The binder, an antibody Fv, covered a largely helical surface on an XRE family transcriptional regulator from Caballeronia. Its heavy chain lay over a hydrophobic patch beside an acidic side chain, while its light chain reached a more basic region nearby. Nothing here was made or tested, and all structures and binding effects were computed.

Target: MLSGCHAGGYSVMVTSTVHRAFEPGKLCHPGRLLSEFVLPQLGLSVSQAARDLGVSRQTLHRIFDESAAVTPVMAMRLEALCGIPAMFWLRLQCAHDLGDARTSLTDVLPLIPKYRLSRMAMRQLRAIDGH

Starting binder: VH: QVQLVQSGAEVRKPGASVKVSCKASGDSFNEYIYSWVRQAPGQGLEWMGSILVVFGLPAYAQKFQGRVTITADESTSTAYMELSSLRSEDTAIYYCARELKLSRDLGSWGKGTLVTVSS VL: DIQMTQSPSTLSASIGDRVTITCRASEGIDDRFAWYQQKPGKAPKLLIYKASNLFSGAPSRFSGSGSGTDFTLTISSLQPDDFATYYCQQGLDYPLTFGGGTKLEIK

In silico complex, binder last:
């Protein structure tokens, strides 16, 4: 189930912005949003953010330069710090990672055979995602 | 490789506004952060602000907060900087620059736009 | 704000000299540091990114070193094209801040 990457964050981003942050291709990593918007808006230096989050500056640098993911643990720390929900961070991270994966699998995915679930089975799966 | 083409020189009176454009003639405009840096005659470099194009989210130096507006238009691959309530000390060359993807180092620069504020 | 103190402010040197310019940050900035070259009437050009990496198109006689607070730009054998003003810049925190510049003049 890909619900964490898809349902809430994807819909909100598409309807609330025209910036196409989730279009196919290279998506903006949540680390860039943290470094370029969130921390500046809060008036927090990287050094102070690292201290407040309980991580090293090196950890933050890796997130900012997209070499490390915003993990569930980091997303919870960010929610505690600034009130932005952990799921928001995780949805952006997931969208970014799916963009990378699609690029790396361009020649592979068409070779994978497609099997289809029944309409009833699909409905049952969607009911899980709908709550 | 990107070319950053800036709008031409401007002359303004104190109290007016100026809007400088910076067109990127390369791929992937929305994947980058664009910064505005000014240089008064005989002086060093002063960062004014940056914009994360994909989200349209700017950051501003506190000195310019309330007077500067930085925007981007993805459809024309153009960044803009507007400075209002101009004073004579705003006379400077205004550069746009594109940050590298892995750091806030400014890898590509426009040629600069001279803005002269005189009575 | 992070202050960048550049020295010397002016440096006279001869073609062929080994030249060293220094820059000190008011607090640790790790490797979030760049060097720029600017000639009169021209935009700055990036020379060194992330403290020690030579930027594409920059001559190999330029090198950068340092991390934390103390950074150095070295020109191994000065050429006529190298007479310019050099600026350092920190990229750790907004506002981005630059050193005051080092004007490199022919002796």
């Amino acid at each position: 189930m890909l619900s964490g990457c898809h349902a809430g964050g994807y819909s909100v981003m598409v309807t609330s912005t025209v910036h196409r942050a989730f279009e196919p291709g290279k998506l903006c990593h949540p680390g860039r949003l943290l470094s370029e918007f969130v921390l500046p808006q809060l008036g927090l230096s990287v050094s102070q953010a690292a201290r407040d989050l309980g991580v090293s500056r090196q950890t933050l640098h890796r997130i900012f330069d997209e070499s490390a993911a915003v993990t569930p643990v980091m997303a919870m720390r960010l929610e505690a710090l600034c009130g932005i929900p952990a799921m928001f961070w995780l949805r952006l991270q997931c969208a970014h990672d799916l963009g990378d994966a699609r690029t790396s699998l361009t020649d592979v995915l068409p070779l994978i055979p497609k099997y289809r679930l029944s309409r009833m089975a699909m409905r049952q799966l969607r009911a899980i995602d709908g709550h | 490789q990107v070319q950053l083409v800036q709008s031409g020189a401007e002359v303004r009176k104190p109290g007016a506004s100026v809007k400088v454009s910076c067109k990127a003639s390369g791929d992937s405009f929305n994947e980058y952060i664009y910064s505005w840096v000014r240089q008064a005659p005989g002086q060093g470099l002063e960062w004014m602000g940056s914009i994360l194009v994909v989200f349209g989210l700017p950051a501003y130096a506190q000195k310019f907060q309330g007077r500067v507006t930085i925007t981007a238009d993805e459809s024309t691959s153009t960044a803009y900087m507007e400075l209002s309530s101009l004073r004579s000390e705003d006379t400077a060359i205004y550069y746009c620059a594109r940050e590298l993807k892995l750091s806030r180092d400014l890898g590509s620069w426009g040629k600069g736009t001279l803005v002269t504020v005189s009575s | 704000d992070i202050q960048m103190t550049q020295s010397p402010s002016t440096l006279s040197a001869s073609i062929g000299d080994r030249v060293t310019i220094t820059c000190r940050a008011s607090e640790g900035i790790d490797d979030r540091f760049a060097w720029y070259q600017q000639k009169p009437g021209k935009a700055p050009k990036l020379l060194i990114y992330k403290a020690s990496n030579l930027f594409s198109g920059a001559p190999s006689r330029f090198s950068g070193s340092g991390s934390g607070t103390d950074f150095t730009l070295t020109i191994s054998s000065l050429q006529p094209d190298d007479f310019a003003t050099y600026y350092c810049q920190q990229g750790l925190d907004y506002p981005l801040t630059f050193g005051g510049g080092t004007k490199l003049e022919i002796k």

Binder residues carry H: or L: and are numbered sequentially along each chain; target residues have no prefix. Each design was built on and compared with the template, the best so far, which changed only where stated.

The first design was H:Gly56Tyr + H:Leu57Gly in CDR-H2, where the glycine had no lasting contact and the leucine rested against Phe37. The pair was predicted to be very unfavorable for binding, and the complex could not be placed reliably. Lost hydrophobic contact or an altered loop conformation could each have been responsible.

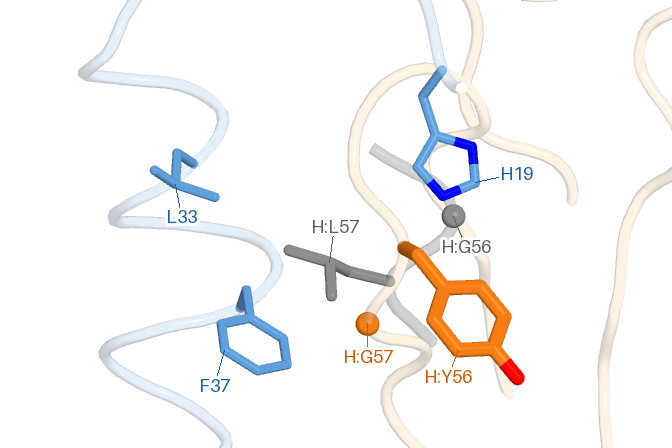
H:Gly56Tyr + H:Leu57Gly laid onto the template pose near His19, Leu33 and Phe37, with old side chains gray, new ones orange and target residues blue. Here and below, any dashes link polar atoms that lie close in one sampled model; some don't hold up in repeat predictions, and the text doesn't count them.

H:Glu99His changed a CDR-H3 carboxylate that sat close to another, the target's Glu36. In simulations the variant was predicted to bind more favorably, and it became the template. The histidine made no persistent contact, so the benefit probably came from removing charge repulsion. Elsewhere, H:Val54 gained contact with Lys26 and H:Leu102 with Glu66, while H:Phe55 left Leu33.

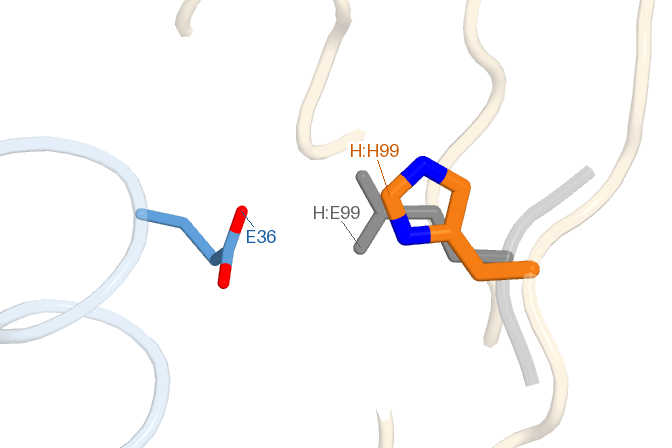
H:Glu99His shown with Glu36.

H:Leu57Trp enlarged the side chain lying against Phe37. In its presence, modelled binding appeared greatly diminished. The indole reached Met13 and Leu33 as well as Phe37, but H:Ile33 lost Arg32, H:Leu52 lost Leu33 and H:Val54 lost Lys26. The bulky ring seemed to win its contacts by unseating its neighbors.

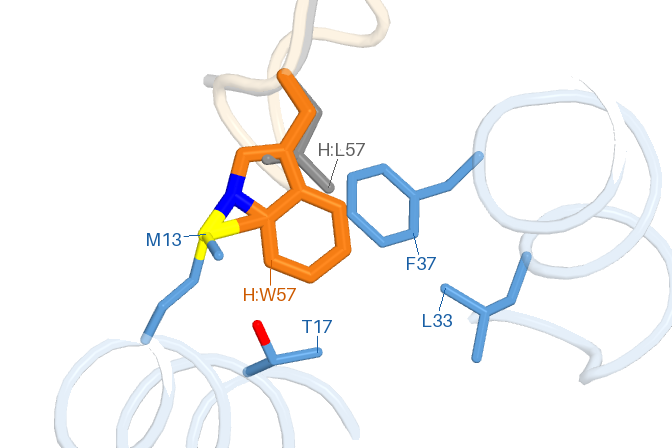
H:Leu57Trp near Met13, Leu33 and Phe37, with the old binder laid onto the new pose.

L:Phe55Gln + L:Tyr94Ser combined a CDR-L2 position that had no regular target contact with a CDR-L3 tyrosine that hydrogen-bonded to Glu36 and leaned on Glu36 and Pro40. The prediction was that this pair would compromise binding. The glutamine stayed uninvolved, and the serine kept only Pro40. Losing Glu36 was the likelier cause, although this design could not separate the mutations.

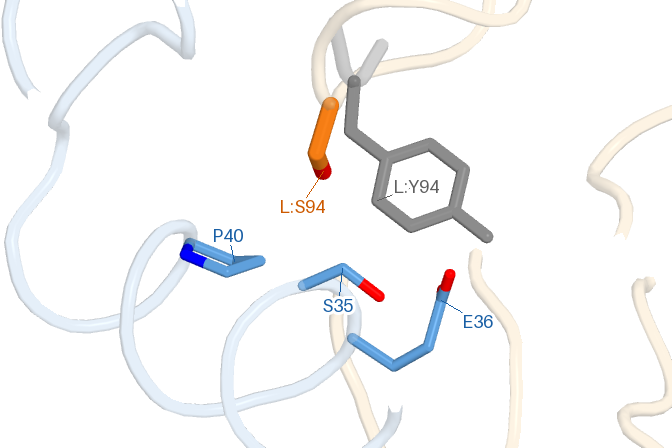
L:Tyr94Ser beside Ser35, Glu36 and Pro40.

H:Asp105Ser + L:Arg32Tyr changed a noncontacting CDR-H3 aspartate and a CDR-L1 arginine that lay against His61 and hydrogen-bonded to it. This form was computed to grip the target less tightly. The tyrosine preserved both interactions and the serine added none, but hydrogen bonds were lost from L:Asp30 to His61 and from the H:Lys101 backbone to Arg32. Neither mutation could be singled out.

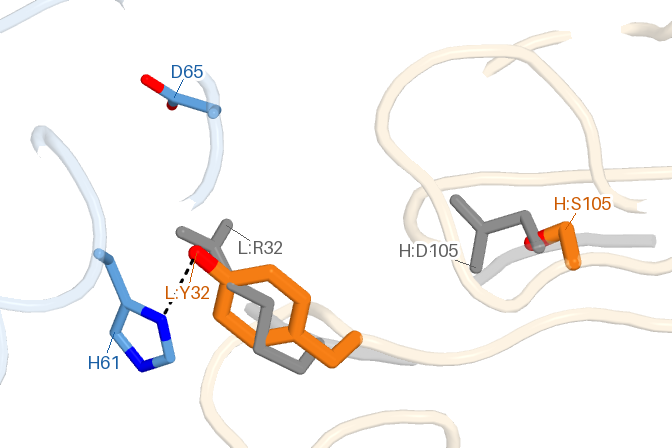
L:Arg32Tyr and H:Asp105Ser shown with His61 and Asp65.

H:Ser50Gly removed a CDR-H2 side chain that had no sustained contact with the target. It was predicted to be unfavorable for binding. The glycine touched nothing either, yet H:Leu52 lost Leu33 to H:Phe55, the H:Lys101 backbone bond disappeared, and the framework residue H:Glu74 switched its salt bridge from Lys26 to Arg20. The serine may have helped hold the loop in position.

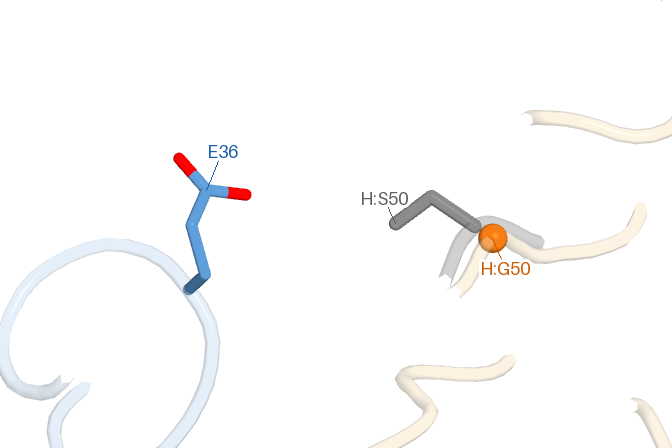
H:Ser50Gly shown with Glu36.

L:Arg32His returned to the arginine against His61, this time alone. The simulated variant was expected to bind about as favorably as the template, which was kept. Histidine maintained the contact and the hydrogen bond, suggesting that a full positive charge was unnecessary here. The same L:Asp30 and H:Lys101 bonds vanished as in the tyrosine design, so their loss alone probably did not explain that earlier decline.

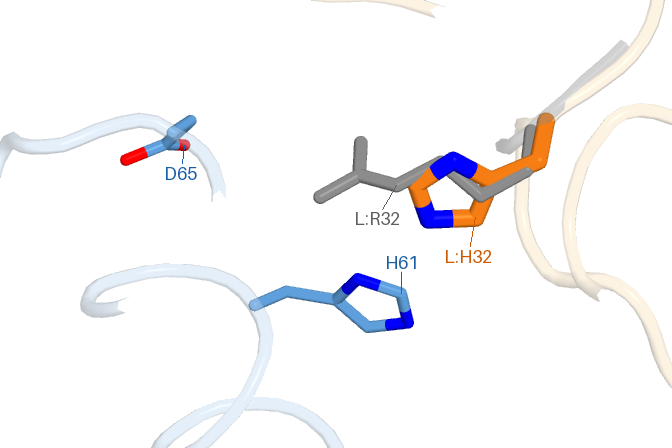
L:Arg32His near His61 and Asp65.

L:Ile29Tyr altered a CDR-L1 residue that only grazed Arg57. With it, predicted binding appeared severely diminished, and no dependable binding mode emerged. This position usually points inward to support the loop, so a tyrosine may have displaced L:Gly28 and L:Asp30, both partners of Arg57.

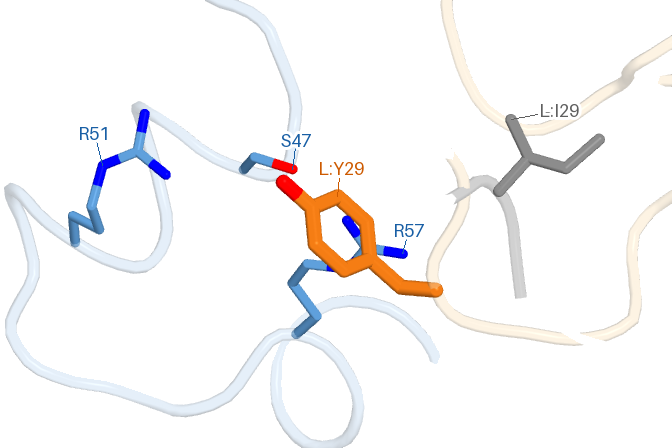
L:Ile29Tyr laid onto the template pose near Ser47, Arg51 and Arg57.

H:Leu52Arg replaced the CDR-H2 leucine that sat among Cys28, Leu33 and Glu36 in the starting complex. Binding would be badly compromised, according to the calculation, which left the pose uncertain. Despite the nearby glutamate, a long charged side chain was probably a poor fit for this largely hydrophobic spot.

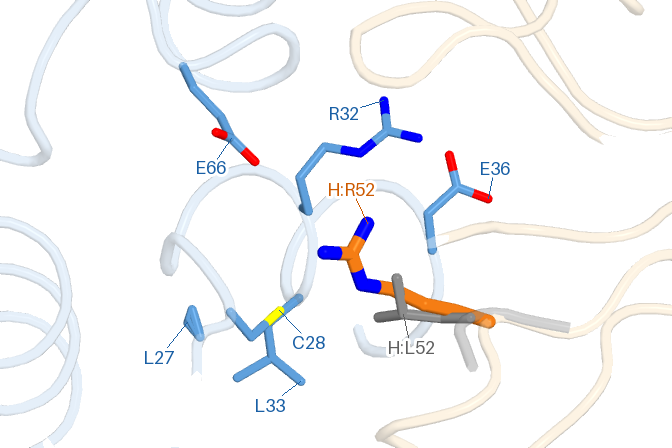
H:Leu52Arg amid Cys28, Arg32, Leu33 and Glu36.

L:Tyr94Lys exchanged the tyrosine spanning Glu36 and Pro40 for a positive residue. This form was expected to grip far less tightly, and it had no convincing docked arrangement. Lysine could in principle pair with Glu36, but its flexible chain presumably could not replace a flat ring holding a hydroxyl in place.

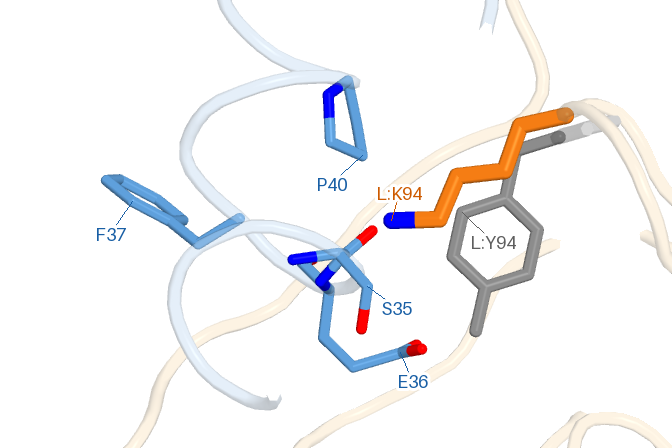
L:Tyr94Lys laid onto the template pose near Glu36, Phe37 and Pro40.

H:Arg104Ser + L:Gly28Tyr affected both chains. The CDR-H3 arginine formed a salt bridge with Glu36 and a hydrogen bond to the Ser35 backbone, while the CDR-L1 glycine bonded to Arg57 through its own backbone. The combination was computed to be strongly unfavorable, with no trustworthy pose. Serine could not supply the salt bridge, and tyrosine may have strained the loop, but their separate costs remained unknown.

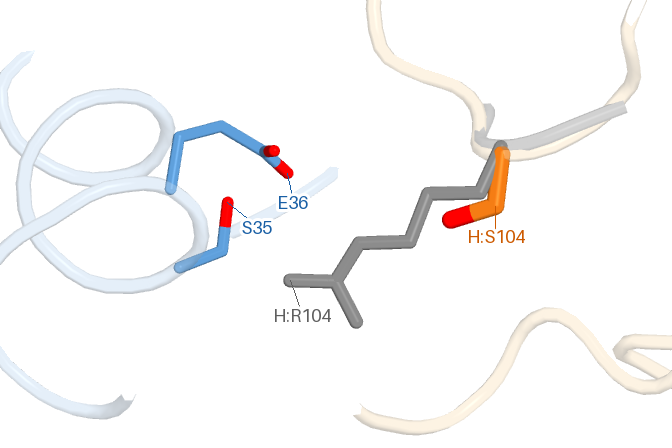
H:Arg104Ser laid onto the template pose beside Ser35 and Glu36.

H:Ile33Val shortened a CDR-H1 side chain that pressed against Arg32 and Glu36. This variant was predicted to bind more favorably than the template, and it took over that role, carrying H:Glu99His with it. Valine kept Glu36 and gave up Arg32. The contacts did not explain the gain, though slight crowding may have been relieved.

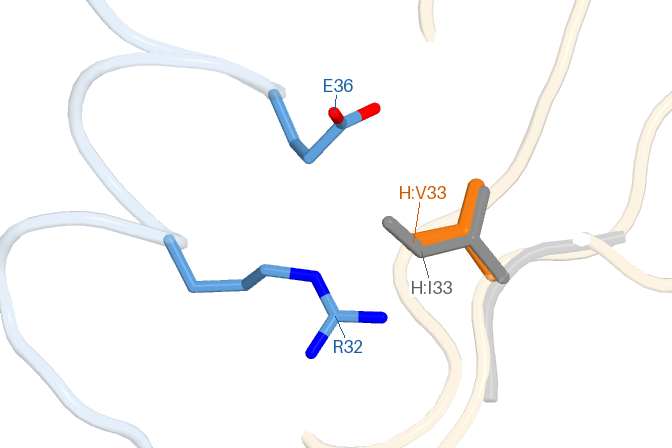
H:Ile33Val beside Arg32 and Glu36.

L:Tyr94Phe removed just the hydroxyl through which the tyrosine bonded to Glu36. Modelled binding appeared sharply diminished. The ring still lay against Glu36 and Pro40, but the hydrogen bond was gone, as was the H:Lys101 backbone bond. The hydroxyl therefore seemed important, perhaps because a carboxylate is costly to cover without a donor.

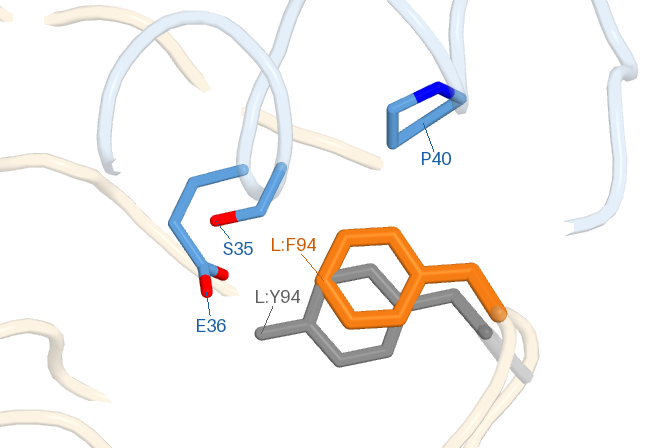
L:Tyr94Phe beside Ser35, Glu36 and Pro40.

L:Tyr94Ser, now on its own, removed the ring that met Glu36 and Pro40. The prediction was that it would seriously compromise binding. Serine again retained only Pro40, its hydroxyl apparently too far from Glu36, and the H:Lys101 backbone bond was lost. Taken with the phenylalanine and lysine designs, this suggested that the position needed both a rigid ring and a donor at its tip.

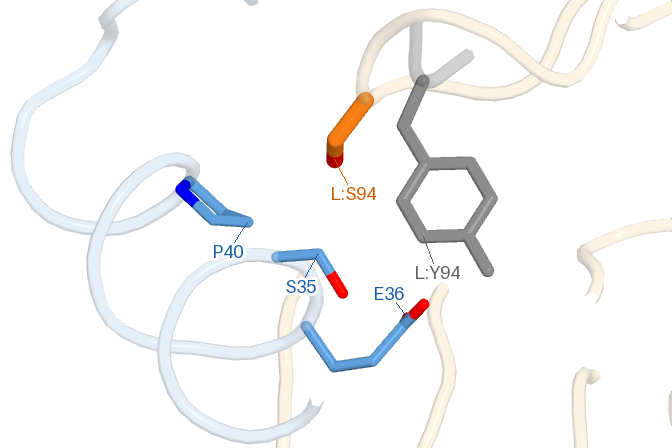
L:Tyr94Ser shown with Ser35, Glu36 and Pro40.

H:Glu31Lys + L:Leu92Glu changed a CDR-H1 glutamate that brushed Arg32 and a CDR-L3 leucine that rested on Val46. This form was predicted to grip more tightly and became the template. The new glutamate kept Val46, formed a salt bridge with Arg57 and hydrogen-bonded to His61, while the bonds from L:Gly28 to Arg57 and L:Asp30 to His61 lapsed. The lysine only skimmed Leu27 and Arg32. Charge complementarity at L:Glu92 was the more obvious explanation, but neither mutation was tried alone.

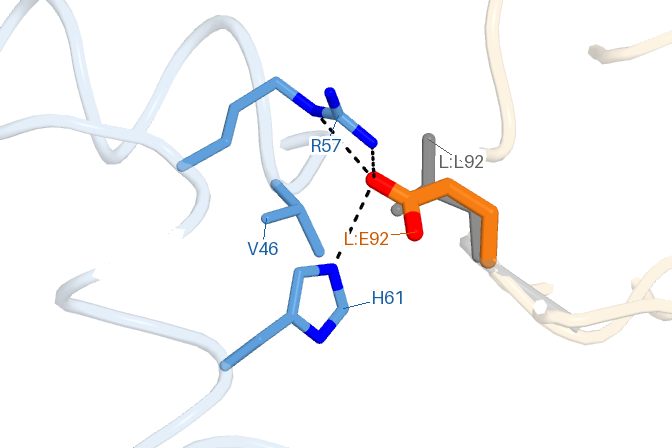
L:Leu92Glu among Val46, Arg57 and His61.

L:Asp93Met replaced the neighboring aspartate, which lay against Ser45 and hydrogen-bonded to the Val46 backbone. It was computed to be unfavorable for binding. Methionine kept Ser45 but lost the hydrogen bond, and H:Ala59 came away from Pro40. The exposed backbone probably needed a short polar partner.

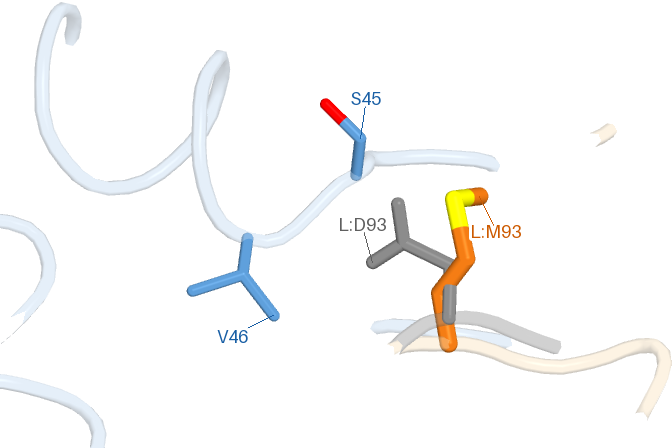
L:Asp93Met beside Ser45 and Val46.

The best design overall carried H:Glu31Lys + H:Ile33Val + H:Glu99His + L:Leu92Glu. It was predicted to bind far better than the starting binder, with a confidently modelled interface.

Final binder: VH: QVQLVQSGAEVRKPGASVKVSCKASGDSFNKYVYSWVRQAPGQGLEWMGSILVVFGLPAYAQKFQGRVTITADESTSTAYMELSSLRSEDTAIYYCARHLKLSRDLGSWGKGTLVTVSS VL: DIQMTQSPSTLSASIGDRVTITCRASEGIDDRFAWYQQKPGKAPKLLIYKASNLFSGAPSRFSGSGSGTDFTLTISSLQPDDFATYYCQQGEDYPLTFGGGTKLEIK

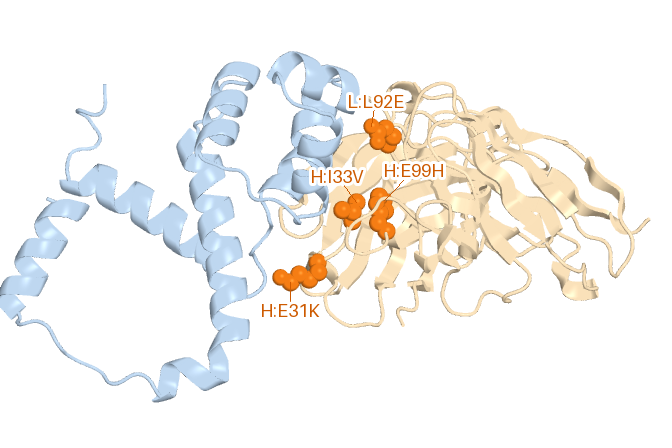
The whole final complex, with the target pale blue, the binder pale orange and side chains that differ from the start as orange spheres.

What the predictions favored above all was a well-matched setting for Glu36: the ring and hydroxyl of L:Tyr94, the positive charge of H:Arg104 (changed only in a pair), a compact valine at H:33 and no competing carboxylate at H:99. On the patch formed by Cys28, Leu33 and Phe37, they favored leucines at H:52 and H:57, flanked by H:Val54 and H:Phe55. Around Arg57 and His61, the preferred design offered the carboxylates of L:Asp30 and L:Glu92, with arginine or histidine serving about equally at L:32, while L:Asp93 secured the Val46 backbone.

The predictions argued against charge at H:52, extra bulk at H:57 or L:29, glycine at H:50, and giving up the side-chain hydrogen bonds at L:93 and L:94. Complementary charge and well-placed polar groups appeared to matter more on this surface than simply reaching more residues.